Substitutions in a minibinder against a tail fiber assembly protein

The target is a tail fiber assembly protein, with this sequence: MKWNGDMWVDDPDAQRAKLVADATQHKTDLLNLADYKISILQDAVTYNLATDEESSMLESWRKFRVLVNRINENDPQNIIWPESPE

The starting binder has this sequence: SEIIRLIEEGLRILEELAERKKKYEIYFEMFTHQFNQLRRKLRKAKSEKERRKVYKQLRSLYKYMRSVIENALAQ

This is the structural model for those sequences.
């Protein structure tokens, strides 16, 4: 909150910073999840153990990671979060 | 649709939280804006594939909204 000369009001810069921080954390969490899923699926593909479904899932997680990396967390009001493949 | 009903219910909860604690007003505004954009995309969708993509985005919005609400209620 800050003083506007007449009354205490919410601090818009502090409120915006909180939305940005929350979006940044959410983006980071999604990227960590994607990295984990990709590492497991890539191992299966690398050793020719992957099923067709696992190969398709790897592609889906890699596409998801690309989309999440492109999210602008500094504009949280306009974010459209992609759905994870699971 | 069930996901639309769930999001609307979540927005009502956030609106009530915002009336009690002003800090939740900006979350209510953000999620309302994002929801309205997705509803607009759903109305403009011309194929079943497009509609399914928008429903996936609605589910992602709900998951994030739910985590914000759950954190708020835990405090």
């Amino acid at each position: 909150m800050k003083w506007n000369g007449d009354m205490w009001v919410d601090d818009p810069d502090a409120q915006r910073a909180k939305l940005v921080a929350d979006a940044t954390q959410h983006k980071t969490d999604l990227l960590n999840l994607a990295d984990y899923k990709i590492s497991i699926l890539q191992d299966a593909v690398t050793y020719n153990l992957a099923t067709d479904e696992e190969s398709s899932m790897l592609e889906s997680w890699r596409k998801f990671r690309v989309l999440v990396n492109r999210i602008n967390e500094n504009d949280p009001q306009n974010i459209i979060w992609p759905e994870s493949p699971e | 649709s069930e996901i639309i009903r769930l999001i609307e219910e979540g927005l009502r909860i956030l609106e009530e939280l915002a009336e009690r604690k002003k800090k939740y007003e900006i979350y209510f505004e953000m999620f309302t804006h994002q929801f309205n954009q997705l509803r607009r995309k759903l109305r403009k969708a011309k194929s079943e594939k497009e509609r399914r993509k928008v429903y996936k985005q609605l589910r992602s919005l709900y998951k994030y909204m739910r985590s914000v609400i759950e954190n708020a209620l835990a405090q």

No experiment stands behind these structures or binding outcomes; all are computed predictions.

1. The binder's Ile26, in helix 2, rests against the target's Gln15 and Leu19. With proline in place of Ile26, would the binder hold on more firmly? Result: Yes, far more firmly in the prediction, and this candidate becomes the working design. Pro26 touches the same residues, so the contacts alone do not explain the gain. Proline is compact and restricts the backbone, often bending a helix, so it may give this stretch a shape that suits the target.

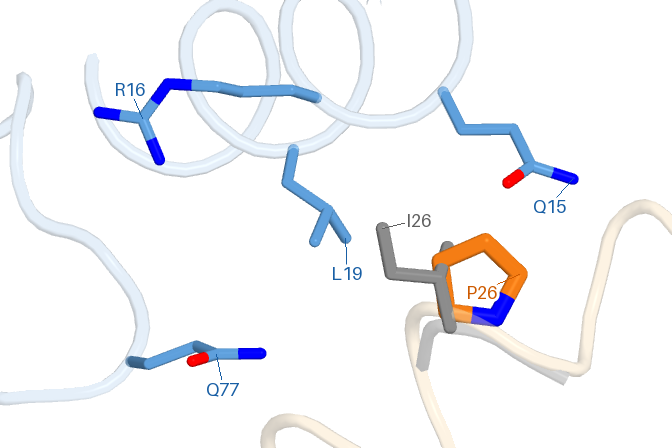
Proline in place of Ile26, with the old side chain gray, the new one orange, and target residues Gln15, Arg16, Leu19 and Gln77 blue. These views use one predicted model apiece and draw its polar contacts as dashes; the text goes by what most predictions agree on, which may be fewer bonds.

2. Asn71, in the binder's helix 3, makes no lasting contact with the target. How does arginine in place of Asn71 change binding? Result: It leaves predicted binding about as it is, and the working design stands. Arg71 forms a salt bridge with the target's Asp22, but the cost of shedding water and ordering a long side chain may cancel the attraction.

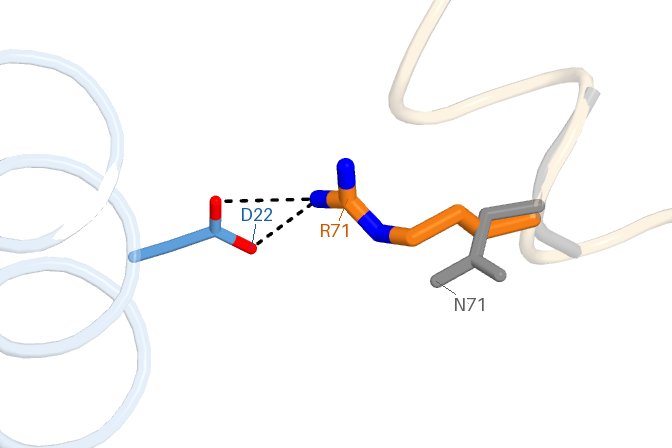
Arginine in place of Asn71, shown with the target's Asp22.

3. Tyr64, in the binder's helix 3, lies against the target's His26 and Trp81. Should we expect methionine in place of Tyr64 to boost binding? Result: No, expect a steep decline, so Tyr64 stays. The candidate cannot be placed reliably on the target. A flexible methionine probably cannot replace the broad, flat face that tyrosine offers these aromatic neighbours.

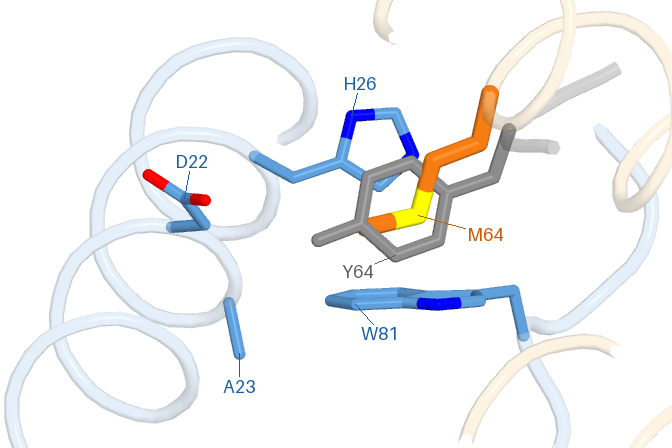
Methionine in place of Tyr64, with the target's Asp22, Ala23, His26 and Trp81.

4. The binder's Arg59, in helix 3, only grazes the target's Glu83. How does lysine in place of Arg59 alter recognition of the target? Result: Predicted recognition is essentially unchanged, and arginine remains. Lys59 has no stable partner, and the salt bridge between binder Lys22 and target Asp10 also disappears. Neither contact seems to contribute much in this design.

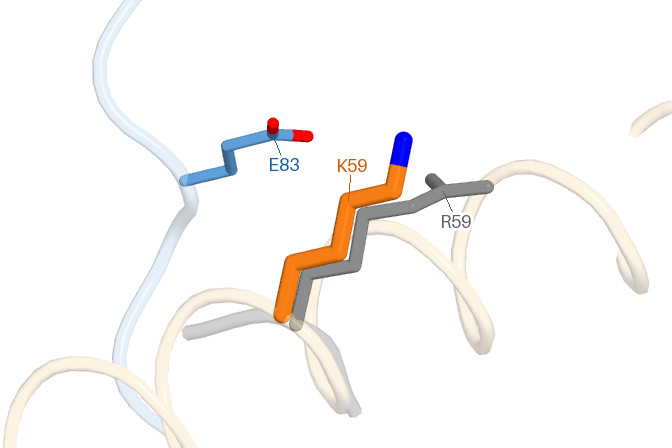
Lysine in place of Arg59, shown with the target's Glu83.

5. Lys23, in the binder's helix 2, brushes the target's Met7. Is binding tighter or looser with arginine in place of Lys23? Result: Neither, really, as modelled, so the substitution is not kept. Arg23 lies against the target's Trp8. Arginine's flat end can suit an aromatic ring, but here it may just exchange one minor contact for another.

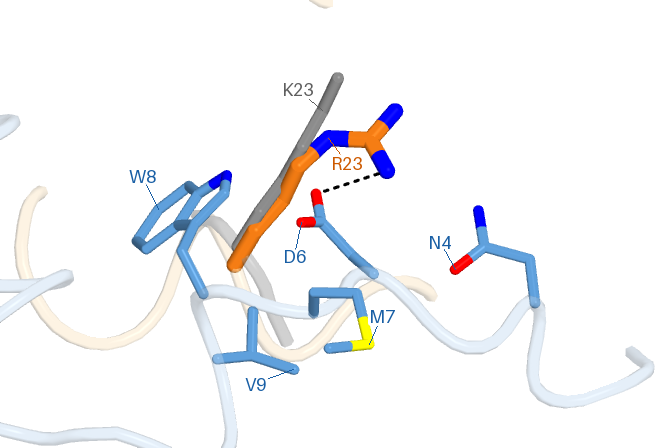
Arginine in place of Lys23, with the target's Asn4, Asp6, Met7, Trp8 and Val9.

6. The binder's Lys41, in helix 2, makes glancing contact with the target's Ile80. Would isoleucine in place of Lys41 give a firmer hold? Result: No, the predicted hold is about as firm as before, and lysine stays. Ile41 also only skims Ile80, probably burying too little surface for its hydrophobic character to pay off.

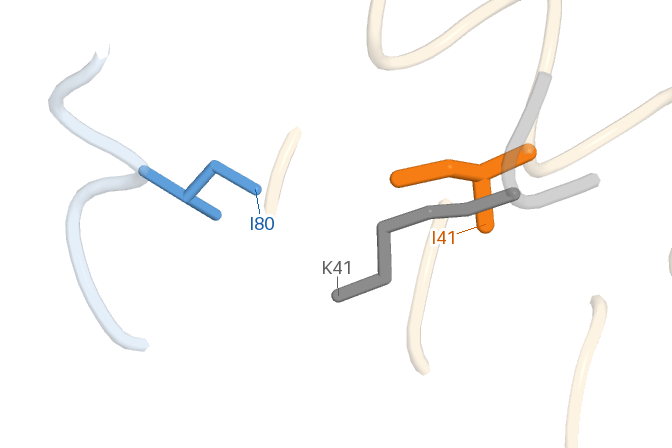
Isoleucine in place of Lys41, shown with the target's Ile80.

7. Gln34, in the binder's helix 2, hydrogen bonds to the target's backbone at Pro76 and rests on the adjacent Gln77. What does asparagine in place of Gln34 do to binding? Result: It severely erodes predicted binding, and Gln34 is retained. No trustworthy bound arrangement emerges. Asparagine keeps the amide but is one carbon shorter, which suggests that the hydrogen bond depends on placing this group at just the right distance.

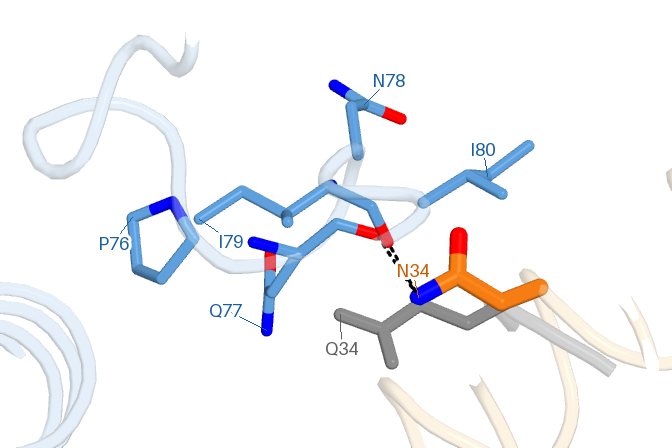
Asparagine in place of Gln34, with the target's loop from Pro76 to Ile80.

8. The binder's Tyr27, in helix 2, sits against the target's Leu19 and Asp22 and hydrogen bonds to that aspartate. Is serine in place of Tyr27 likely to boost binding? Result: No, a large decline is predicted, and tyrosine stays. The binder's position becomes uncertain. Serine also has a hydroxyl, but presumably lacks both the reach to Asp22 and the bulk to cover Leu19.

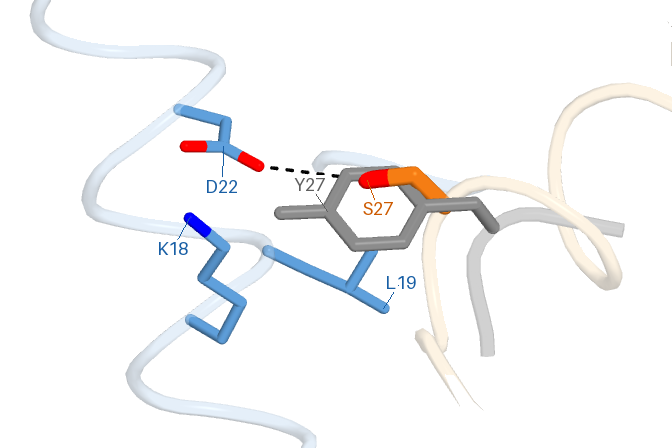
Serine in place of Tyr27, with the target's Lys18, Leu19 and Asp22.

9. Lys22, in the binder's helix 2, forms a salt bridge with the target's Asp10. How does recognition respond to tyrosine in place of Lys22? Result: Computed recognition is about the same, so the working design keeps lysine. Tyr22 gives up the charge pair and leans on the target's Met1. Either the new packing offsets the loss, or neither interaction matters much.

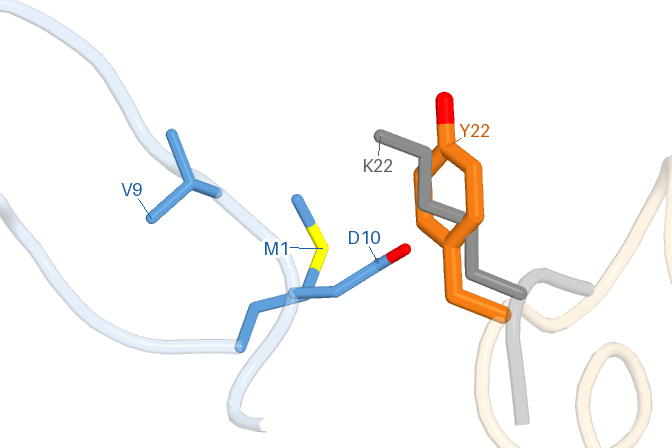
Tyrosine in place of Lys22, with the target's Met1, Val9 and Asp10.

10. The binder's Pro26 nestles against Gln15 and Leu19 on a target helix. Tighter or looser with tyrosine in place of Pro26? Result: Far looser, the prediction says, and proline stays. Tyr26 still touches both residues, so a lost partner is not the explanation. The large ring may fit less well, or the binder may miss the backbone shape that proline imposes.

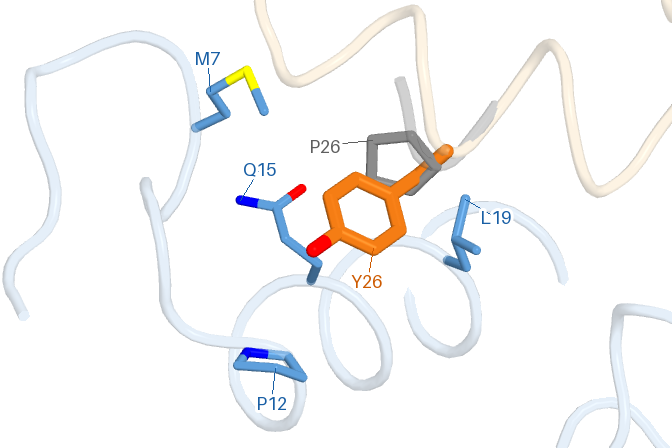
Tyrosine in place of Pro26, with the target's Met7, Pro12, Gln15 and Leu19.

11. Lys56, in the binder's helix 3, lies alongside the target's Glu83. Would the binder grip more firmly with isoleucine in place of Lys56? Result: No, it is predicted to grip less firmly, and the candidate is set aside. Ile56 still contacts Glu83. Lysine's positive charge probably complements that acidic residue even without a salt bridge, as a branched hydrocarbon cannot.

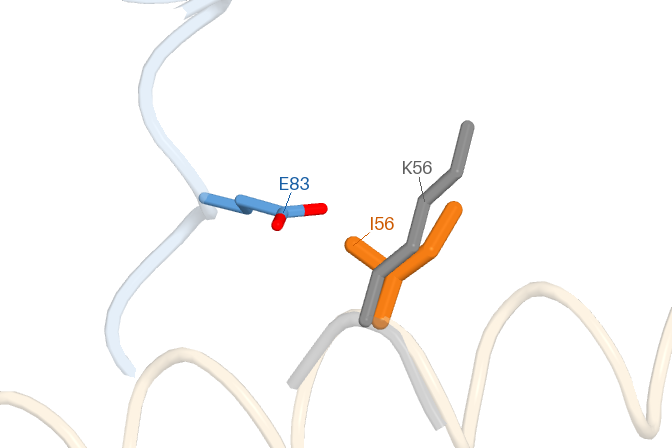
Isoleucine in place of Lys56, shown with the target's Glu83.

12. Back in helix 2, the binder's Lys41 only just reaches the target's Ile80. How does leucine in place of Lys41 change binding? Result: It leaves modelled binding much as it is and is not adopted. Leu41 meets Ile80 just as lightly, and the salt bridge from binder Lys22 to target Asp10 is lost. As with isoleucine, added hydrophobicity seems of little use without closer packing.

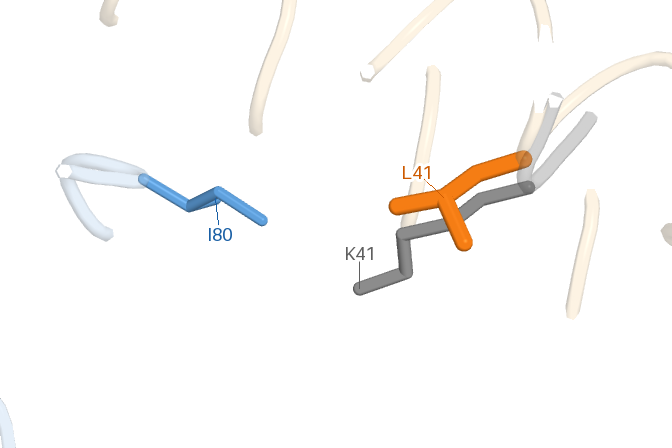
Leucine in place of Lys41, shown with the target's Ile80.

13. Consider again the binder's Pro26, resting on the target's Gln15 and Leu19. Should we expect a boost from alanine in place of Pro26? Result: No, expect a sharp decline, so proline remains. The model finds no convincing placement for this candidate. Since small, helix-friendly alanine falls far short, as do the larger isoleucine and tyrosine, proline's advantage probably comes from its ring shape or backbone constraint more than from size alone.

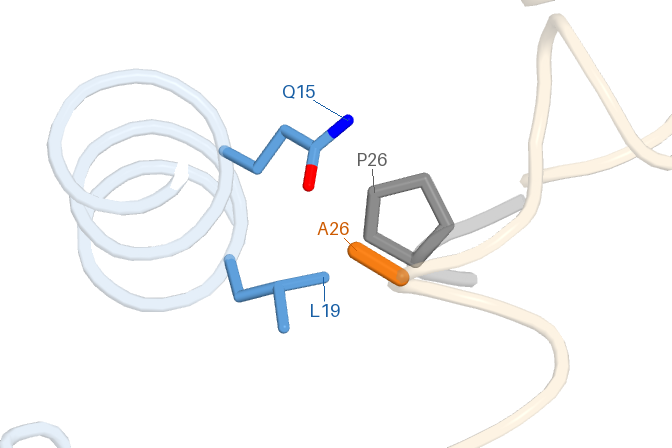
Alanine in place of Pro26, with the target's Gln15 and Leu19.

14. The binder's Gln34 meets a target loop, touching Gln77 and hydrogen bonding to the backbone of Pro76. How does tyrosine in place of Gln34 alter recognition? Result: Predicted recognition worsens greatly, and glutamine stays. The complex is too uncertain for new contacts to be assigned. Both a shorter amide and a bulky aromatic fare badly, suggesting that this loop needs glutamine's combination of length, flexibility and hydrogen bonding.

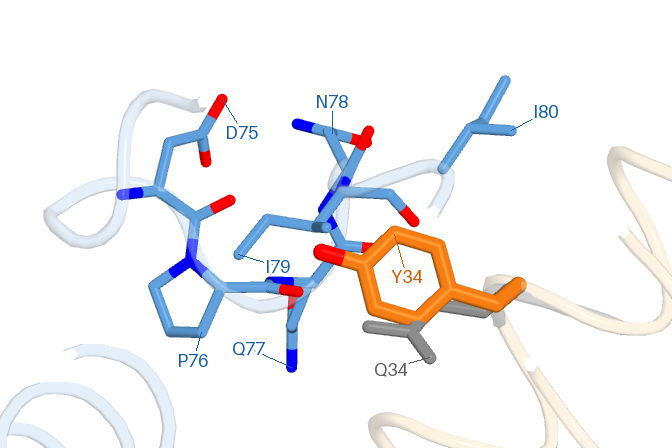
Tyrosine in place of Gln34, overlaid on the working design's pose, with target residues Asp75 to Ile80.

15. Ser60, in the binder's helix 3, touches the target's Trp81 and hydrogen bonds to the target's backbone at Trp81, Pro82 and Glu83. Tighter or looser with alanine in place of Ser60? Result: Much tighter, as predicted, and this candidate becomes the working design, carrying Pro26 with it. Ala60 packs against Trp81 and Glu83 without those hydrogen bonds, while binder Leu38 loses contact with target Ile80. Serine's bonds may not have repaid the cost of taking its hydroxyl out of water, and alanine also favors a helix.

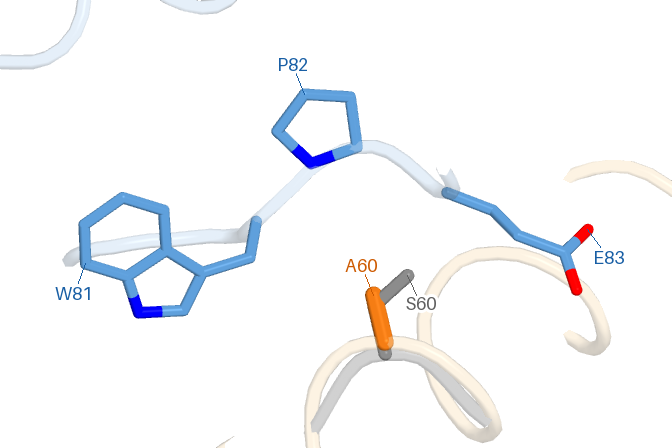
Alanine in place of Ser60, with the target's Trp81, Pro82 and Glu83.

16. The binder's Gln57, in helix 3, rests on the target's Ile80. Would asparagine in place of Gln57 make the hold firmer? Result: No, the computed hold is about the same, and glutamine is kept. Asn57 preserves the Ile80 contact and adds a hydrogen bond to the backbone of target Trp81. That bond may merely replace one with water.

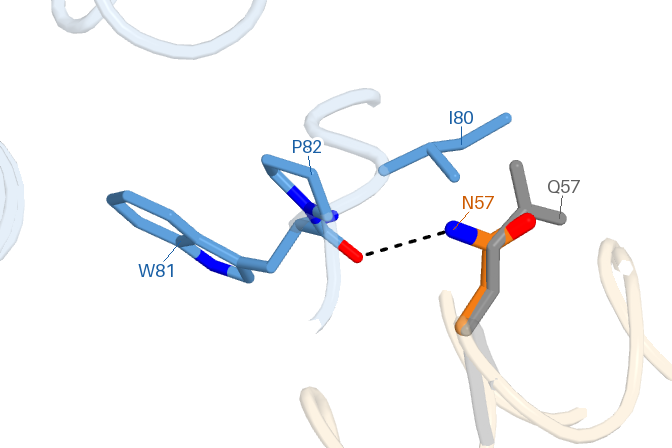
Asparagine in place of Gln57, with the target's Ile80, Trp81 and Pro82.

17. Ile13 sits in the binder's helix 1 and has no consistent contact with the target. What does glutamate in place of Ile13 do to binding? Result: It leaves predicted binding roughly as it is, and the substitution is dropped. Glu13 finds no steady partner on the target either, so the position is probably too remote for the new charge to affect the interface.

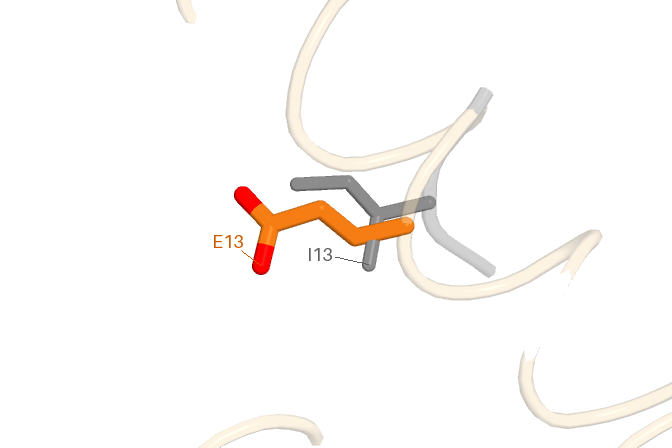
Glutamate in place of Ile13, with no target residue near enough to show.

18. The binder's Gln37, in helix 2, lightly touches the target's Gln77 and Asn78. Should leucine in place of Gln37 boost binding? Result: No, expect no real change, and the working design stands. Leu37 settles against Asn78, and binder Leu38 regains its contact with target Ile80. The extra packing seems to be worth little, perhaps partly because polar Asn78 is a poor match for leucine.

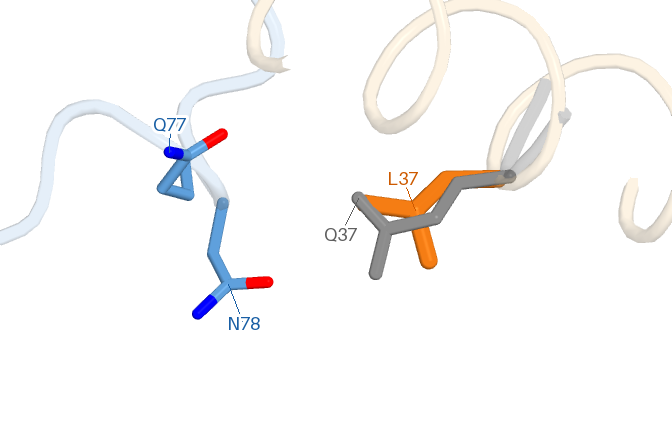
Leucine in place of Gln37, with the target's Gln77 and Asn78.

19. The binder's Gln57 lays a neutral side chain against the target's Ile80. How does arginine in place of Gln57 alter recognition? Result: Modelled recognition becomes far worse, so Gln57 stays. Arg57 still rests on Ile80, and the contacts do not account for the drop. Given that asparagine is tolerated, arginine's extra bulk or its charge beside a hydrophobic residue may be responsible.

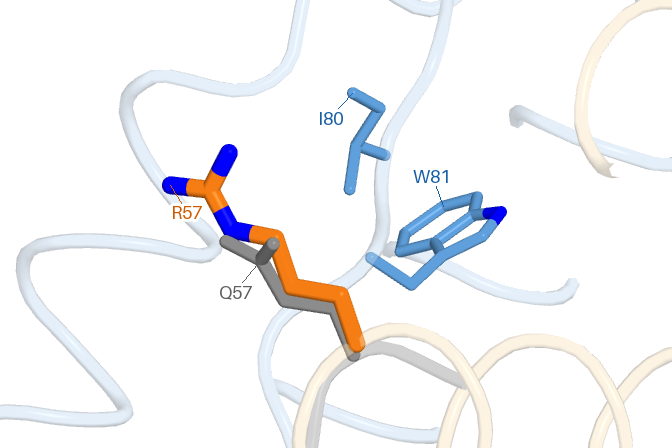
Arginine in place of Gln57, with the target's Ile80 and Trp81.

The best design overall has proline in place of Ile26 and alanine in place of Ser60. Its interface is modelled with confidence, and it is predicted to bind far better than the starting binder. Its sequence is: SEIIRLIEEGLRILEELAERKKKYEPYFEMFTHQFNQLRRKLRKAKSEKERRKVYKQLRALYKYMRSVIENALAQ

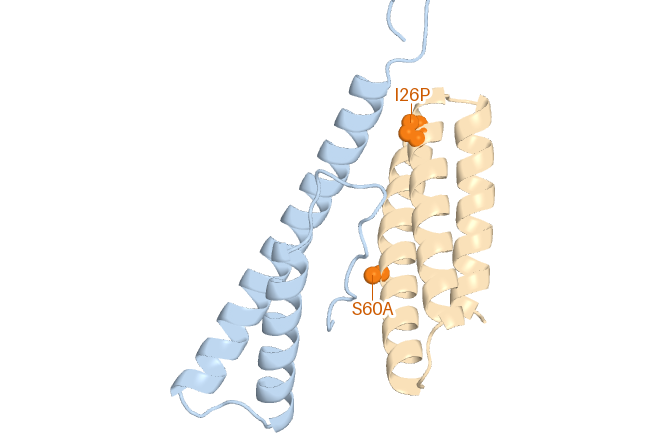
The whole final complex, with the target pale blue, the binder pale orange, and the substituted Pro26 and Ala60 side chains as orange spheres.

What, then, does this target want from a binder? On the binder's helix 2, the predictions favor proline at 26 against target Gln15 and Leu19, tyrosine at 27 to cover target Leu19 and hydrogen bond to Asp22, and glutamine at 34 to reach the target's backbone at Pro76. Binder Met30 also contacts target Leu19, Pro76 and Gln77, and binder His33 meets target Gln77 and Asn78, though no candidate tests either position.

On helix 3, the predictions favor aromatic tyrosine at 64 against target His26 and Trp81, and small, nonpolar alanine at 60 against target Trp81 and Glu83. They also prefer a neutral amide at 57 beside target Ile80, and positively charged lysine at 56 beside target Glu83.

They argue against replacing the binder's Pro26, removing the rings at 27 or 64, shortening or enlarging Gln34, and placing isoleucine at 56 or arginine at 57. The substitutions tried at binder positions 13, 22, 23, 37, 41, 59 and 71 make little difference to predicted binding. On this surface, the predictions appear to reward a close fit at the central positions more than an added salt bridge or hydrogen bond.